# Designing a minibinder for a head tail connector

The target is the head tail connector from unclassified Caudoviricetes.

Target sequence: MVTLEDAKLYLGIDYEDAAVTANVQAALAAAEQTVRGAVGRDVDIYLRDDPRVDMLTQIYLDDLYSNRGTSAKVASATRQLVASMELQLRLELRKAREAAGDGV

Starting binder sequence: SEEEKEKKEFVDKFTRDTAVLFVKMGPKEKKEFLRALVILGEGTKEERIKALRKIKELFKKNGMEKEEKEYKEFVKKKGEEKVISFIVNQ

Modelled complex:
């Protein structure tokens, strides 16, 4: 999962500022909700450490923090890749639920 | 169509490989990678070609040299513009 520290390092924030930290936390939370909406609400249960989840989260974090939520610039520019990744994750999430349902 | 199947297969593989690459990259390289993706979608022809080369270099630098070579051969086969369009639907 993308941590607050990971998010700050990615965004190039190497200083402590309470207002900036709150904004990054809010943008990261919004990015996580965006991924849940696109892939499935239980993605954090079954696919927590999946690199595709982390990549989507950082794509949406960048858009939400840098653009203050006014546009999905990175996601729009790479629409095919994002759509493919979300499709893959939806299929993998279904598979993970089925495996858990079998008591494994 | 044949092209749609080829595009789907490429995008599927590229998506999995870029996810693995993303885990290997540090924060600065991740930013460079996502910036390159934006340029692929919004840049001039020359900027897009340079951005594609940057992405291949990131694969190579991060221990994914096999994948870098596969993409190099695919670009040779299809041409830079076609591969870019597969990635960004432009």
């Amino acid at each position: 999962m993308v941590t607050l520290e990971d998010a700050k390092l990615y965004l190039g924030i190497d200083y402590e500022d309470a207002a900036v930290t709150a904004n990054v936390q809010a943008a990261l939370a919004a990015a996580e909700q965006t991924v849940r909406g696109a892939v499935g609400r239980d993605v954090d249960i079954y696919l927590r450490d999946d690199p595709r989840v982390d990549m989507l989260t950082q794509i949406y974090l960048d858009d939400l923090y840098s653009n203050r939520g006014t546009s999905a610039k990175v996601a729009s520019a790479t629409r095919q890749l994002v759509a493919s990744m979300e499709l893959q994750l939806r299929l993998e999430l279904r598979k993970a639920r089925e495996a858990a349902g079998d008591g494994v | 169509s044949e092209e749609e199947k080829e595009k789907k297969e490429f995008v599927d593989k590229f998506t999995r490989d870029t996810a693995v690459l993303f885990v290997k990259m540090g924060p600065k390289e991740k930013k460079e990678f996502l910036r390159a993706l934006v340029i692929l979608g919004e840049g001039t022809k020359e900027e897009r070609i340079k951005a594609l080369r940057k992405i291949k270099e990131l694969f190579k630098k991060n221990g994914m040299e096999k994948e870098e070579k596969e993409y190099k051969e695919f670009v040779k086969k299809k041409g830079e513009e076609k591969v870019i369009s597969f990635i960004v639907n432009q």

All structures and binding outcomes described here are computed predictions rather than measurements.

## 1. T15V

Problem: What does the substitution T15V do in binder helix 1?

Solution: The modelled interface improves, and this mutant becomes the baseline. Valine gives up threonine's hydrogen bond to target S84 but still packs against L81, M85 and Q88, while binder V38 gains target A77. This largely nonpolar patch probably suits a methyl group better than a hydroxyl.

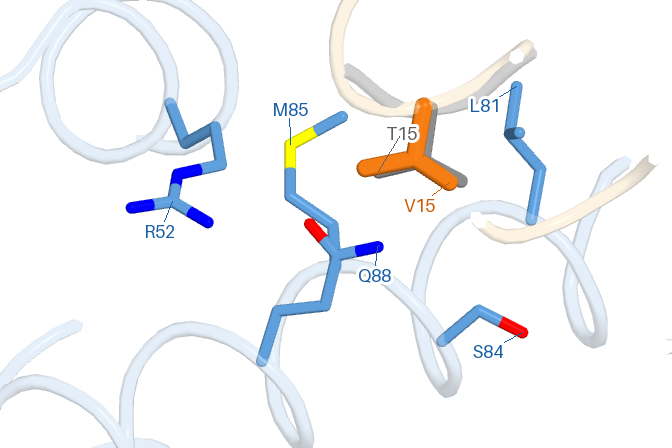
T15V near target L81, S84, M85 and Q88, with the old side chain gray, the new one orange and target residues blue. Here and below, any dashes link polar atoms that lie close in one sampled model; the text counts only contacts that most of the models share.

## 2. A19W

Problem: How does A19W, a turn along helix 1, fare?

Solution: It ranks lower. Alanine sits against target P51 and R52; tryptophan leaves P51, keeps R52 and reaches M55, M85, Q88 and L89. Binder D12 trades its backbone hydrogen bond with target Q88 for a bond to S84, suggesting that the bulky ring shifts the helix.

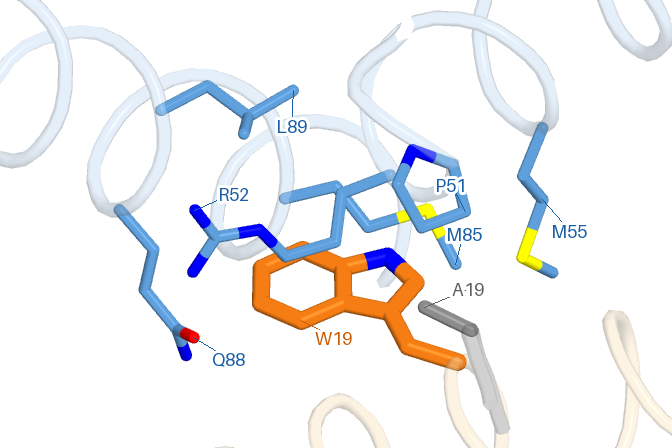
A19W among target P51, R52, M55, M85, Q88 and L89.

## 3. E42Y and F86Y

Problem: What follows from E42Y in helix 2 with F86Y in helix 5?

Solution: The modelled interface deteriorates sharply. Binder Y42 keeps glutamate's contact with target A77 and adds K73, while position 86 still only grazes target Q80. Binder V38 loses target A77, but other contacts form, so the size of the drop is unexplained.

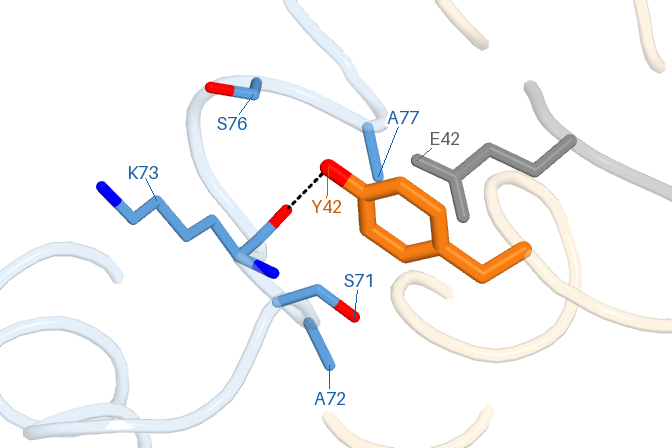
E42Y beside target K73, S76 and A77.

## 4. F22P and F86H

Problem: What happens when F22P in helix 1 accompanies F86H?

Solution: The mutant ranks far lower and cannot be placed reliably on the target. Binder F22 lies against target M55 and Q58 in the baseline, whereas F86 is peripheral. Proline removes that ring and may distort the helix, though its effect is not isolated.

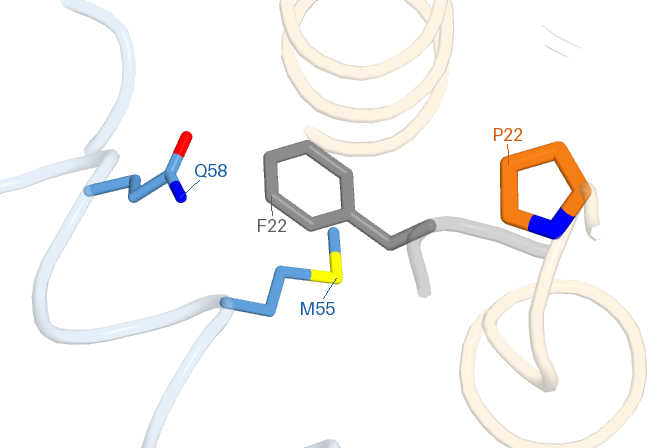
F22P laid onto the baseline's pose, with target M55 and Q58.

## 5. D12S, A19E and V23Q

Problem: How does helix 1 take D12S, A19E and V23Q?

Solution: The set is computed to be strongly unfavorable, leaving the binding geometry uncertain. In the baseline, binder D12 makes a backbone hydrogen bond with target Q88, and binder A19 and V23 cover target P51. Polar replacements may suit that proline poorly, even with the target's positive R52 nearby.

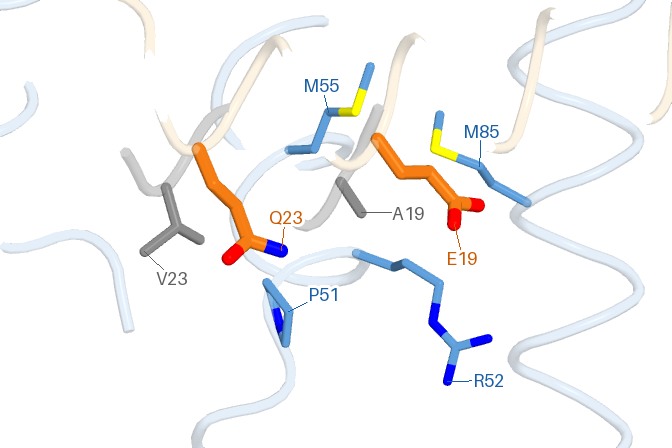
A19E and V23Q with target P51, R52, M55 and M85.

## 6. E42A

Problem: What is the effect of E42A alone?

Solution: It is expected to hurt. Glutamate rests against target A77, but alanine finds no lasting partner, and binder V38 also loses A77. The missing acidic group may matter, given the nearby target K73, although no salt bridge is seen.

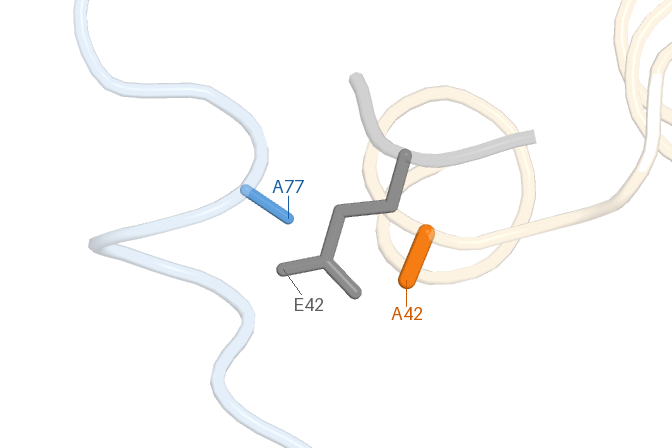
E42A next to target A77.

## 7. K30H

Problem: Where does K30H, in helix 2, rank?

Solution: Lower than the baseline. Lysine spans target Y10 and Q58, whereas histidine reaches only Y10. Binder K31 also loses its packing against target Y10, and binder L34 loses target I59. A long, flexible side chain seems to fit better than a compact ring.

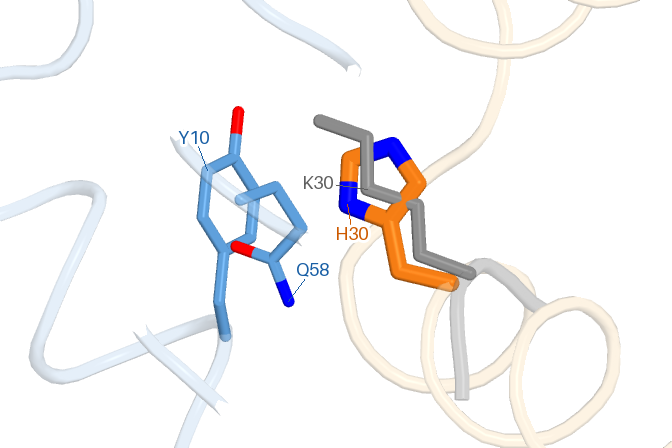
K30H with target Y10 and Q58.

## 8. E42L

Problem: What does a branched hydrophobic side chain do in E42L?

Solution: The modelled interface deteriorates. Leucine contacts target K73 instead of A77. Like alanine and tyrosine, it removes a negative charge, which is consistent with a preference for an acidic residue here.

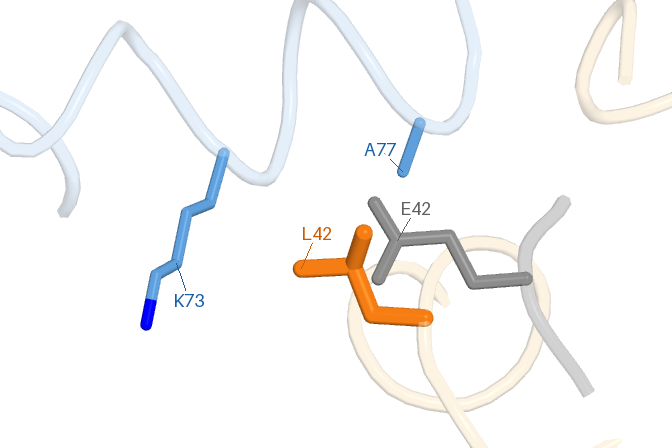
E42L beside target K73 and A77.

## 9. R16F, F22Y and F86M

Problem: How do R16F and F22Y in helix 1 combine with F86M?

Solution: They rank much lower. Binder F16 and M86 make no sustained target contact, while Y22 keeps phenylalanine's partners, target M55 and Q58. Removing binder R16 ends its like-charge pairing with target R52, but any relief is apparently outweighed. The contacts single out no cause.

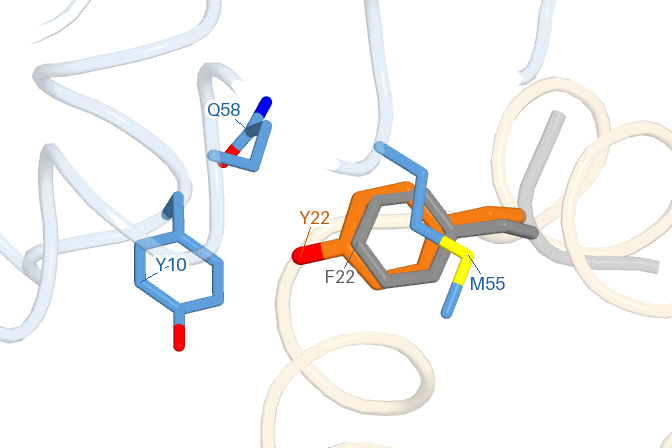
F22Y with target Y10, M55 and Q58.

## 10. T18V and K56M

Problem: What comes of T18V in helix 1 plus K56M in helix 3?

Solution: The modelled interface improves greatly, and both substitutions join the baseline. Threonine only brushes target M55, whereas valine packs against it, a natural match for methionine's nonpolar chain. Binder position 56 has no steady target contact before or after. V18 is thus the likelier contributor, but neither is tested alone.

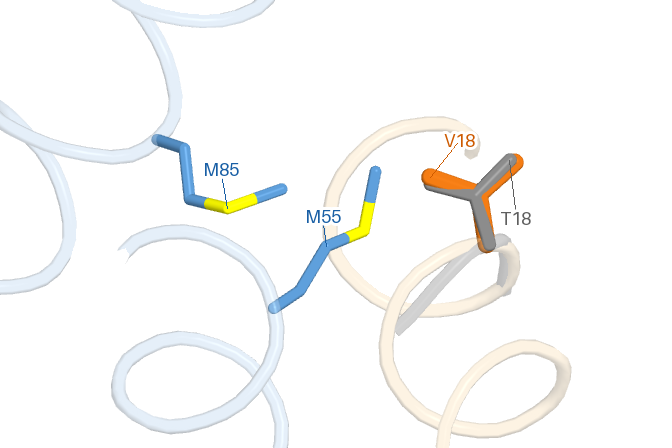
T18V near target M55 and M85.

## 11. R16Q and V18Y

Problem: How does this baseline respond to R16Q and V18Y?

Solution: The pair is computed to be unfavorable. Binder R16 now packs against target Q88 and forms a salt bridge with E92; neutral glutamine merely skims Q88. Binder Y18 retains target M55, but binder V15 and A19 lose target Q88 and P51, respectively, perhaps because the larger ring displaces the helix.

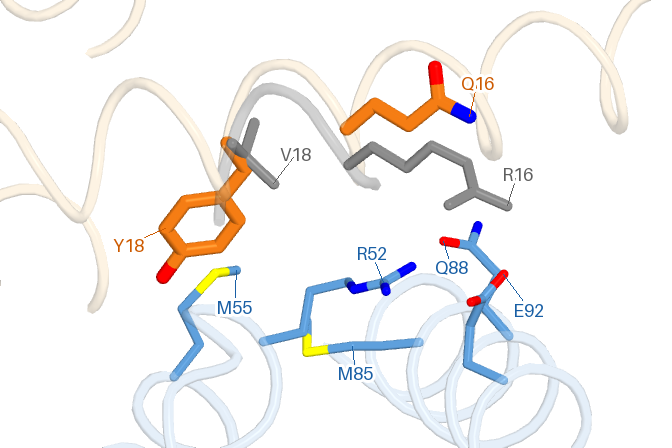
R16Q and V18Y with target R52, M55, Q88 and E92.

## 12. R16K and P27G

Problem: What about R16K together with P27G in helix 2?

Solution: This mutant ranks lower. Lysine keeps the charge and the contact with target Q88, yet lacks arginine's salt bridge to E92. Glycine gives up proline's packing against target L9, and binder K31 loses its hydrogen bond to the target Y10 backbone. Either substitution could be responsible.

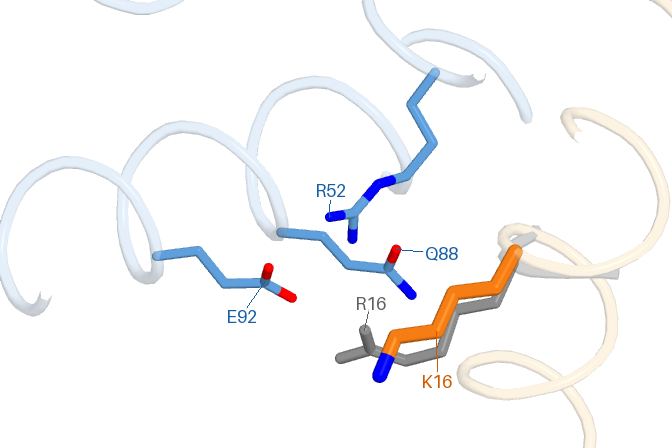
R16K near target R52, Q88 and E92.

## 13. K31A and F86W

Problem: What results from K31A in helix 2 paired with F86W?

Solution: It is expected to hurt badly, and no dependable bound arrangement emerges. In the baseline, binder K31 lies against target Y10 and hydrogen-bonds to its backbone, a role alanine is probably too short to fill. Binder F86 has no stable target contact, though tryptophan could disturb the binder's own fold.

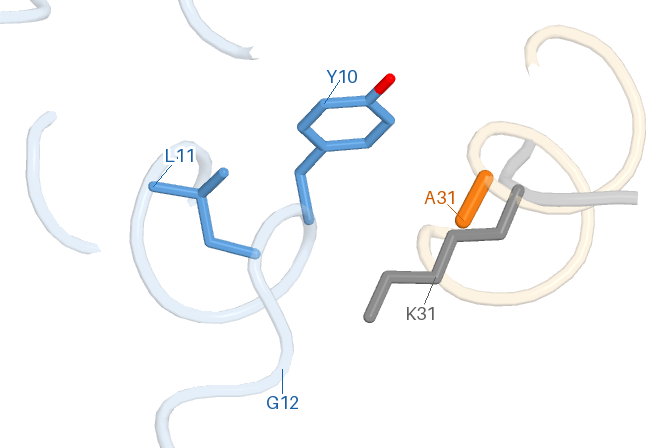
K31A beside target Y10, L11 and G12.

## 14. V38A, E42D and K78R

Problem: How do V38A and E42D in helix 2 fare with K78R in helix 4?

Solution: The mutant ranks higher, and all three enter the baseline. The shorter A38 and D42 give up packing in the target's V74 and A77 region and only lightly touch A75, while binder position 78 stays out of steady contact. Binder L37 and V88 now reach target A77, and binder F22 gains target Y10, although binder F14, F33 and L34 each lose a contact. Smaller side chains may let the binder resettle with the charge at 42 preserved, but the individual contributions are unknown.

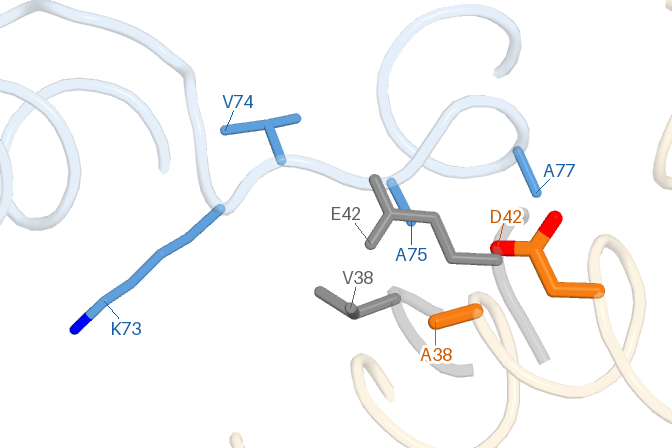
V38A and E42D with target K73, V74, A75 and A77.

## 15. G41S, M56L and Q90N

Problem: What do G41S in helix 2, M56L in helix 3 and the C-terminal Q90N do together?

Solution: The modelled interface deteriorates. Asparagine keeps glutamine's hydrogen bond to target S84 but loses its packing against Q80 and L81. Serine brushes target A75 through A77, and binder L37 loses target T78 and L81. Binder position 56 remains off the interface. Shorter reach at 90 or crowding at 41 could explain the result.

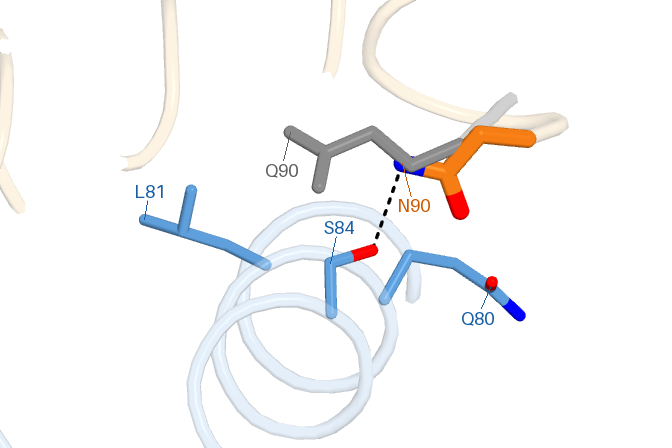
Q90N near target Q80, L81 and S84.

## 16. A19L, V23I and N89T

Problem: Where does a mutant with A19L, V23I and the loop substitution N89T rank?

Solution: Far below the baseline. The new side chains keep the same target partners: P51 and R52 for position 19, P51 for 23, and marginally Q80 for 89. However, target Q88 loses its backbone hydrogen bond with binder D12 and its packing with binder V15. As with A19W, added bulk may shift helix 1.

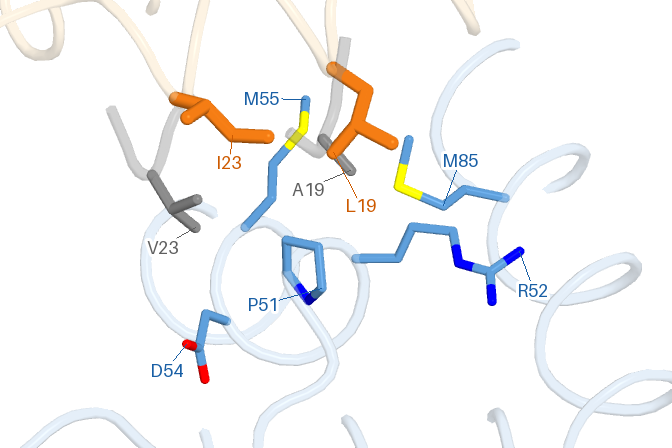
A19L and V23I with target P51, R52, D54 and M55.

## The resulting design

The best design is mutant 14, which carries T15V, T18V, V38A, E42D, K56M and K78R and ranks far higher than the start in the predictions.

Final sequence: SEEEKEKKEFVDKFVRDVAVLFVKMGPKEKKEFLRALAILGDGTKEERIKALRKIMELFKKNGMEKEEKEYKEFVKKRGEEKVISFIVNQ

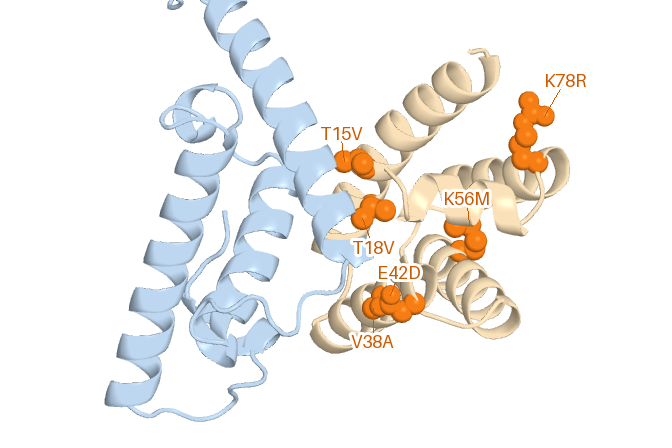
The whole final complex, with the target pale blue, the binder pale orange and side chains that differ from the start as orange spheres.

## What this target wants from a binder

In binder helix 1, the predictions favor compact nonpolar side chains: valine at 15 against target M85, valine at 18 against target M55, and alanine at 19 with valine at 23 over target P51. Phenylalanine at 22 spans target Y10, M55 and Q58. Polar links border this patch, with binder D12 hydrogen-bonding to target Q88 and binder R16 pairing with target E92.

In helix 2, they favor proline at 27 against target L9 and lysines at 30 and 31 around target Y10. Leucines at 34 and 37 cover target I59, A77, T78 and L81. Small residues at 38 and 41 and an acidic one at 42 appear suitable. At the C-terminal end, binder V88 meets target A77, and binder Q90 both packs against target L81 and bonds to S84.

The predictions disfavor designs with larger residues at binder position 19, proline at 22, histidine at 30, uncharged residues at 42, or replacements for R16 and K31. Only T15V, A19W, K30H, E42A and E42L are tested alone, so the other preferences are more tentative.